User: A proline on a helix of the target, phosphoribosylformylglycinamidine synthase subunit PurS from Archaeoglobus fulgidus, lies against my 82-residue minibinder.

Target: MIADVYIELKEGVADPEGEATLKALRLLGFKRVKKVSTVKVFRIDIEARSREEAEREIAEMCEKLLANPVIQKYSIVWRE

Starting binder: SRIMEAARRILREKGYDDSIFDLSDRFLNGEISLVEYAKAFEKAMFSVRQARAAGDEEDKKILDALIKEADEEYIYLAEKYQ

Predicted structure:
Amino acid sequence: MIADVYIELKEGVADPEGEATLKALRLLGFKRVKKVSTVKVFRIDIEARSREEAEREIAEMCEKLLANPVIQKYSIVWRE
Amino acid sequence: SRIMEAARRILREKGYDDSIFDLSDRFLNGEISLVEYAKAFEKAMFSVRQARAAGDEEDKKILDALIKEADEEYIYLAEKYQ
Repeated sequence: MIADVYIELKEGVADPEGEATLKALRLLGFKRVKKVSTVKVFRIDIEARSREEAEREIAEMCEKLLANPVIQKYSIVWRE
Repeated sequence: SRIMEAARRILREKGYDDSIFDLSDRFLNGEISLVEYAKAFEKAMFSVRQARAAGDEEDKKILDALIKEADEEYIYLAEKYQ
């Protein structure tokens, strides 16, 4: 089973790289860009008996390692 | 503090990146930008979480204190200087 785990900043947390990127894009003429947010993706190939079991394990990976729970949130998107 | 000194020793002795202890000072001294600080902070804290995962229960408690202090400092500084 293959999942994409998206790691994003929580609402209200500063994203300096996103803000600097937005500023640079507007200076380059892309003035219709409203926001740039940074996202990290872990693509995880995992063995599990079910998708439900795999989700529980990936959630534990996020809580223990992949995400900083104070400033980040995660979401899981299954690939076929 | 004694806990922060213990946390740094855990990282160094076990071969993990300990740059988290220097990043805020580098930012405040103008050596790195807020963008560079944010990127380096994410990378450094990932290394701390790797060390925590490999550590025994005592190491986990000590590294949890480091994580709390570092997150609180980063949030304060990033908000103040954005």

What does the interface look like?

Reply: That is target P16, covered by L34, V35 and A38 on the binder's third helix. Further along, that helix meets target F42, L65 and N68, while the fourth reaches target V70 and I71. These structures are computed, so every binding effect is a prediction too, with nothing measured. Each candidate is compared with its parent, the best design so far.

User: Is the variant with V to N at position 35 a stronger binder?

Reply: No, it's predicted to be far weaker. Binder V35 rests against target P16 and E17, and with asparagine no reliable binding arrangement emerges. A polar amide probably makes a poor neighbor for the proline ring.

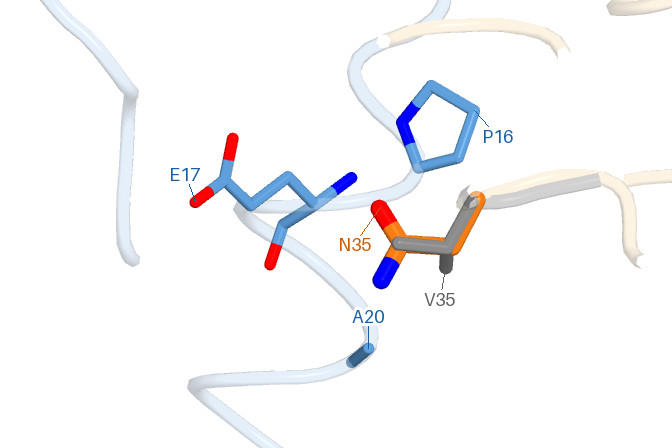
V to N at position 35 near target P16, E17 and A20, with the old side chain gray, the new orange and target residues blue. Only one of the repeated predictions is pictured each time, with dashes for its possible hydrogen bonds; only those that persist from model to model count as bonds in the text.

User: Should I expect K to D at position 39 to boost binding?

Reply: No, expect little change, so the parent stays. Binder K39 leans on target E17, while aspartate makes no lasting contact. The lysine's contribution seems small.

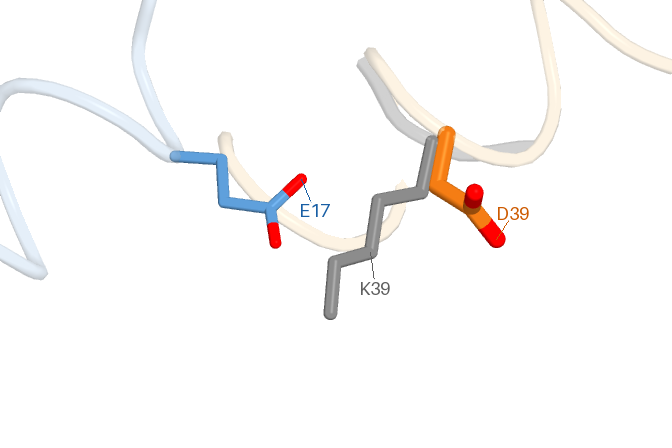
K to D at position 39, with target E17.

User: Before I order F to V at position 46, does it hurt binding?

Reply: Yes, predicted binding suffers. Binder F46 lies against target F42 and L65, whereas valine only grazes L65. Hydrogen bonds gained elsewhere don't compensate, suggesting this patch needs a large hydrophobic side chain.

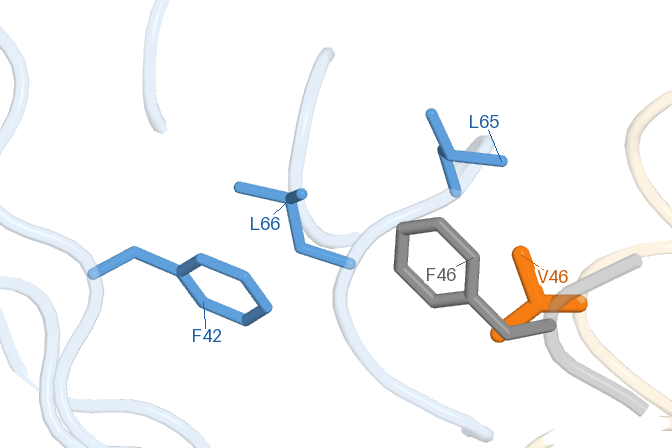
F to V at position 46, with target F42, L65 and L66.

User: How's binding affected by K to Y at position 39, Q to L's alternative H at 50, and D to L at 71?

Reply: Very negatively, in the prediction, which finds no dependable fit. Binder D71 hydrogen-bonds to target N68, something leucine's side chain cannot do. That is a plausible cause, though the replacements beside target E17 and L65 may contribute.

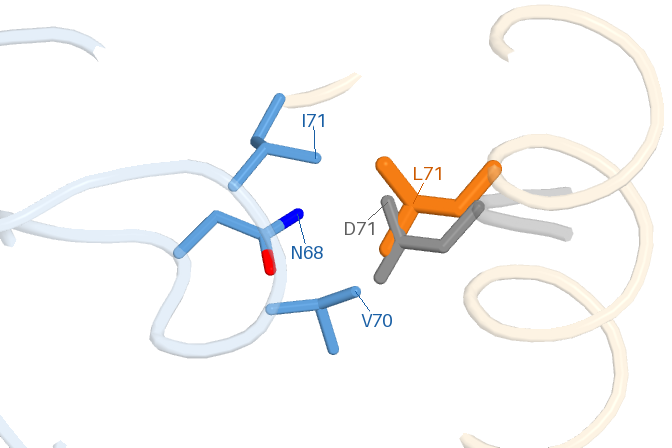
D to L at position 71, with target N68, V70 and I71.

User: Does K to L at position 39, with Q to L at 50 and D to S at 71, make a stronger binder?

Reply: Yes, it's predicted to be far stronger, and becomes the parent. Binder L39 still meets target E17, binder L50 brushes target L65, and binder S71 keeps the hydrogen bond to target N68. Binder F41 and R49 gain contacts with target I71 and A67, respectively. Serine may help by bonding without a charge beside nonpolar target V70, but no replacement is isolated.

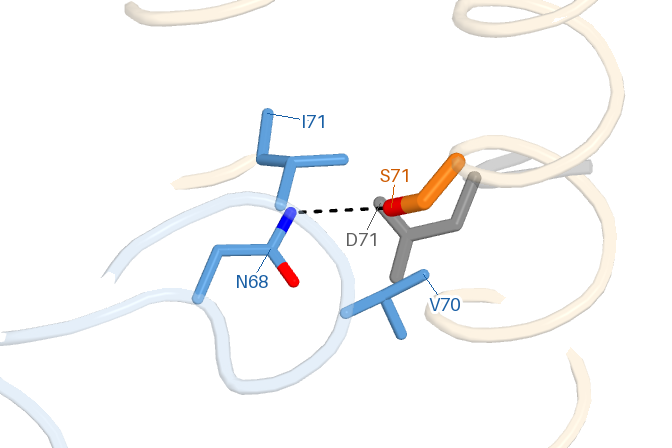
D to S at position 71, with target N68, V70 and I71.

User: Should I expect a boost from A to V at position 38, M to Q at 45 and R to L at 49?

Reply: No, expect about the same, so none is kept. Binder V38 stays on target P16, and binder Q45 remains peripheral. Binder L49 touches target N68 but loses arginine's hydrogen bond to the backbone of target L65. New packing by binder Y74 and I75 may offset that.

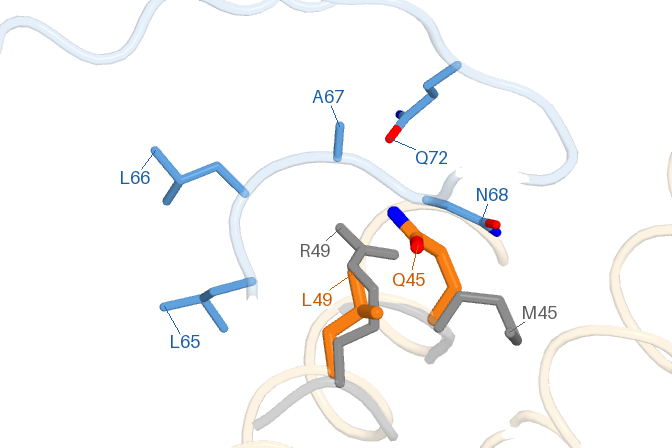
R to L at position 49 and M to Q at 45, with target L65, A67, N68 and Q72.

User: Would it hurt to order L to K at position 39, E to T at 42, R to L at 49 and S to F at 71?

Reply: Yes, predicted binding suffers badly, and the binder's placement becomes uncertain. The side chains that hydrogen-bond to target L65 and N68 both go, and phenylalanine may crowd serine's spot, though the blame can't be divided.

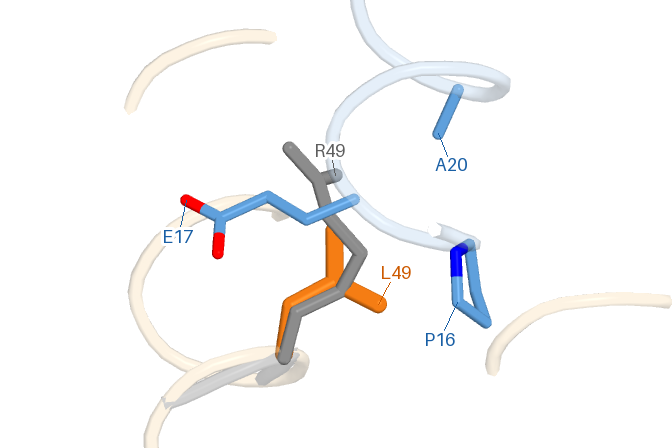
R to L at position 49, with the old binder overlaid on the new pose, near target P16, E17 and A20.

User: How's binding affected by L to M at position 34, A to V at 38 and S to L at 71?

Reply: Very negatively, as modelled, with no convincing complex. Binder L34 and A38 cover target P16 in the parent. Since valine at 38 is tolerated in an earlier candidate, I suspect losing serine's bond to target N68, without excluding the methionine.

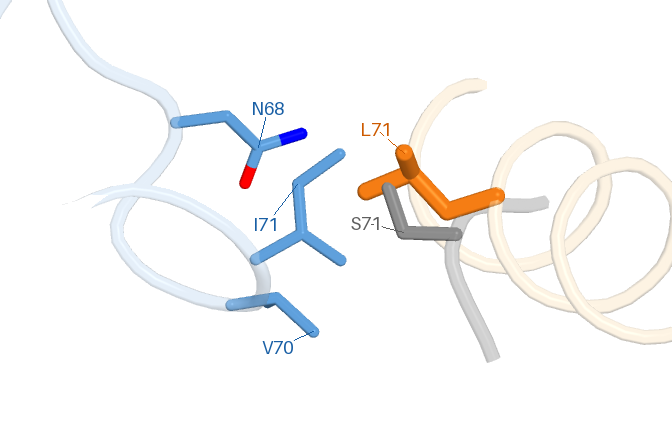
S to L at position 71, with target N68, V70 and I71.

User: Is the candidate with I to K at position 67, S to V at 71 and Y to V at 74 stronger?

Reply: No, it's predicted to be much weaker, with no settled orientation. In the parent, binder I67 skims target N68 and V70, and binder Y74 skims target A14 and P16. Serine's hydroxyl disappears again, a recurring suspect, though never removed alone.

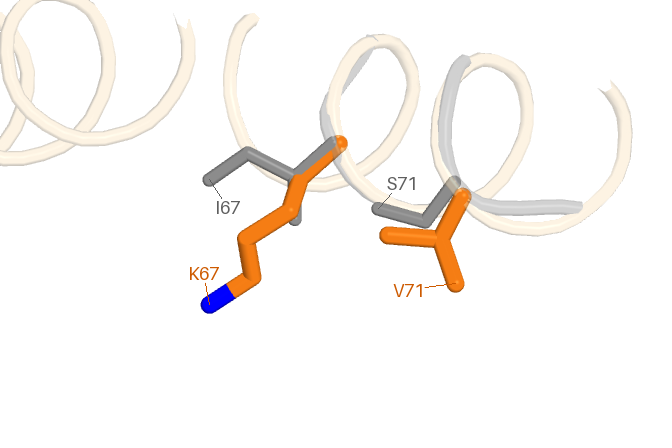
S to V at position 71 and I to K at 67, with the old binder overlaid on the new pose.

User: Should I expect I to L at position 75 to boost binding?

Reply: No, expect no real change, and isoleucine stays. Leucine keeps the contact with target I71 and adds target V13. Either hydrophobic shape appears adequate.

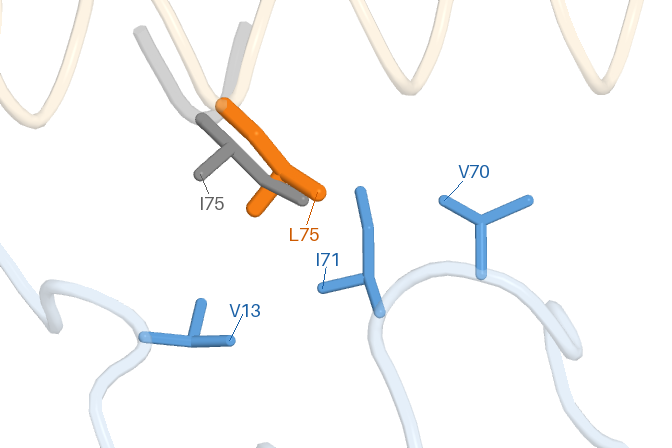
I to L at position 75, with target V13, V70 and I71.

User: Before D to E at position 25 goes on the order sheet, does it hurt binding?

Reply: No, it's predicted to be essentially neutral, and isn't kept. This position is on the binder's second helix, where neither acid steadily touches the target.

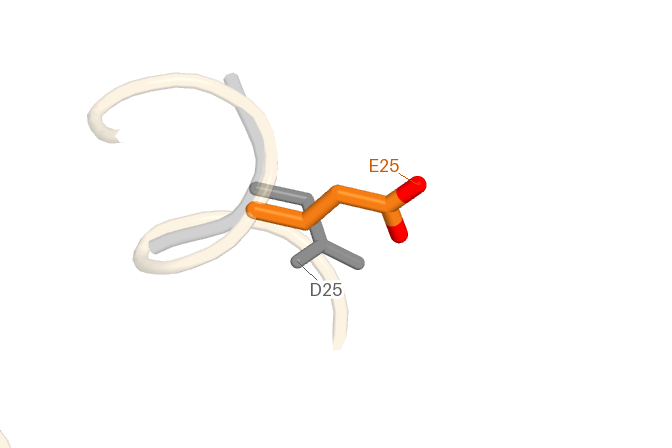
D to E at binder position 25.

User: How's binding affected by V to D at position 35, L to Y at 39, S to A at 47 and I to E at 75?

Reply: Negatively, with a large predicted drop. Binder D35 sits against target P16 and A20, binder Y39 and E75 scarcely reach target E17 and I71, respectively, and position 47 stays out of contact. Putting acids beside nonpolar surfaces is a likely cost.

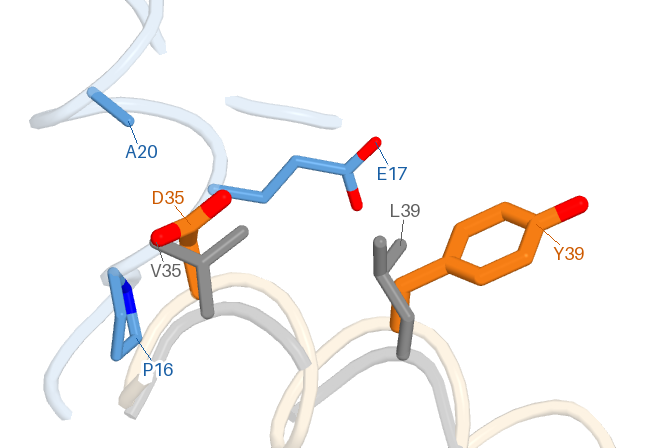
V to D at position 35 and L to Y at 39, with target P16, E17 and A20.

User: Is the variant with A to T at position 78 a stronger binder?

Reply: Yes, slightly stronger by prediction, making it the parent. On the fourth helix, alanine hardly reaches target A14, while the larger threonine settles against target P16. Binder Y74 also gains a hydrogen bond to the backbone of target A14 and contact with target I71, which may help.

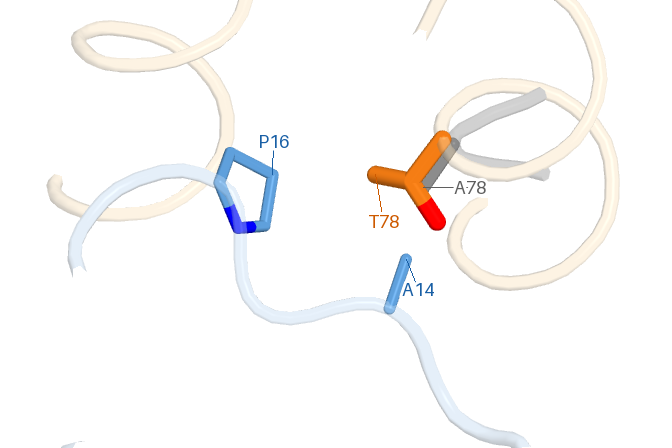
A to T at position 78, with target A14 and P16.

User: Should I expect a boost from L to K at position 34, E to D at 42 and T to M at 78?

Reply: No, expect a decline. Binder D42 keeps glutamate's hydrogen bond to target Q72 and adds a salt bridge to target K40, and binder K34 and M78 still touch target P16. However, packing against target E17 and F42 is lost, as is the bond to target A14. Those losses, or a charge beside the proline, may outweigh the salt bridge.

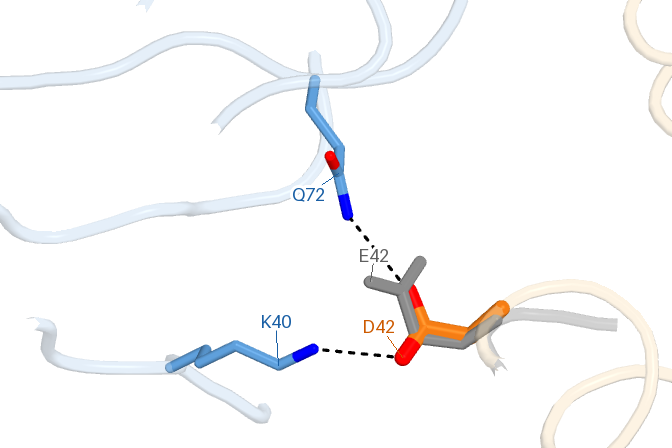
E to D at position 42, with target K40 and Q72.

User: Before I order I to L at position 3, L to Q at 39, F to H at 41 and E to K at 79, do they hurt binding?

Reply: No, they're predicted to help, and this becomes the parent. Binder Q39 lies along target E17 as leucine does, and its amide adds a hydrogen bond. Binder H41 gives up phenylalanine's contact with target I71, while positions 3 and 79 make no steady contact. Glutamine is the likeliest contributor, but isn't tested alone.

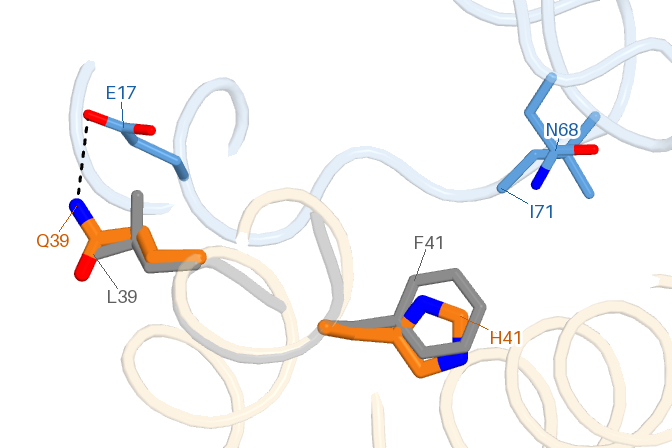
L to Q at position 39 and F to H at 41, with target E17, N68 and I71.

User: How's binding affected by L to K at position 34, K to E at 61 and E to Q at 69?

Reply: Negatively, the prediction says, so the parent stands. Only position 34 touches the target, still at P16, but binder Q39 loses target E17 and binder F46 loses target F42. Both candidates carrying K34 decline, suggesting that leucine suits the proline better, although each includes other replacements.

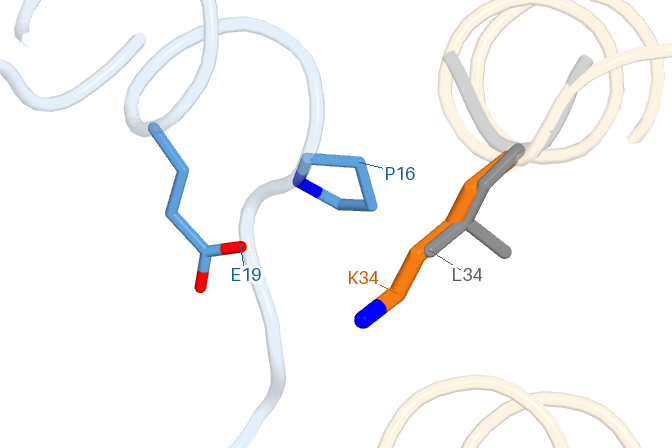
L to K at position 34, with target P16 and E19.

User: Which design comes out best?

Reply: The best is: SRLMEAARRILREKGYDDSIFDLSDRFLNGEISLVEYAQAHEKAMFSVRLARAAGDEEDKKILDALIKEASEEYIYLTKKYQ

It is predicted to bind far better than the start, and carries forward L3, Q39, H41, L50, S71, T78 and K79.

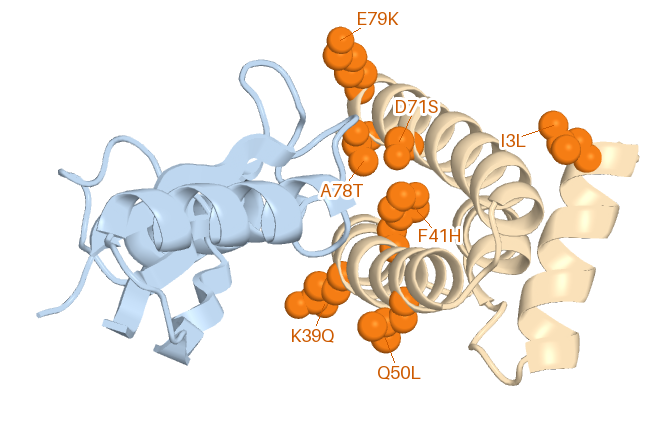
The whole final complex, with the target pale blue, the binder pale orange and side chains that differ from the start as orange spheres.

User: What does this target want from a binder?

Reply: The predictions favor uncharged, mostly nonpolar cover for target P16, from binder L34, V35, A38 and T78. They also favor a large hydrophobic residue at binder position 46, against target F42 and L65, and isoleucine or leucine at binder position 75, against target I71.

Around that packing, the favored design places hydrogen bonds: small, polar binder S71 to target N68, binder Q39 to target E17, binder E42 to target Q72, and binder Y74 and R49 to the target's backbone, though the arginine seems replaceable.

The predictions argue against asparagine at binder position 35 and valine at 46. Less certainly, because these come in combinations, they also disfavor charges at 34, 35 or 75 and hydrophobic side chains at 71.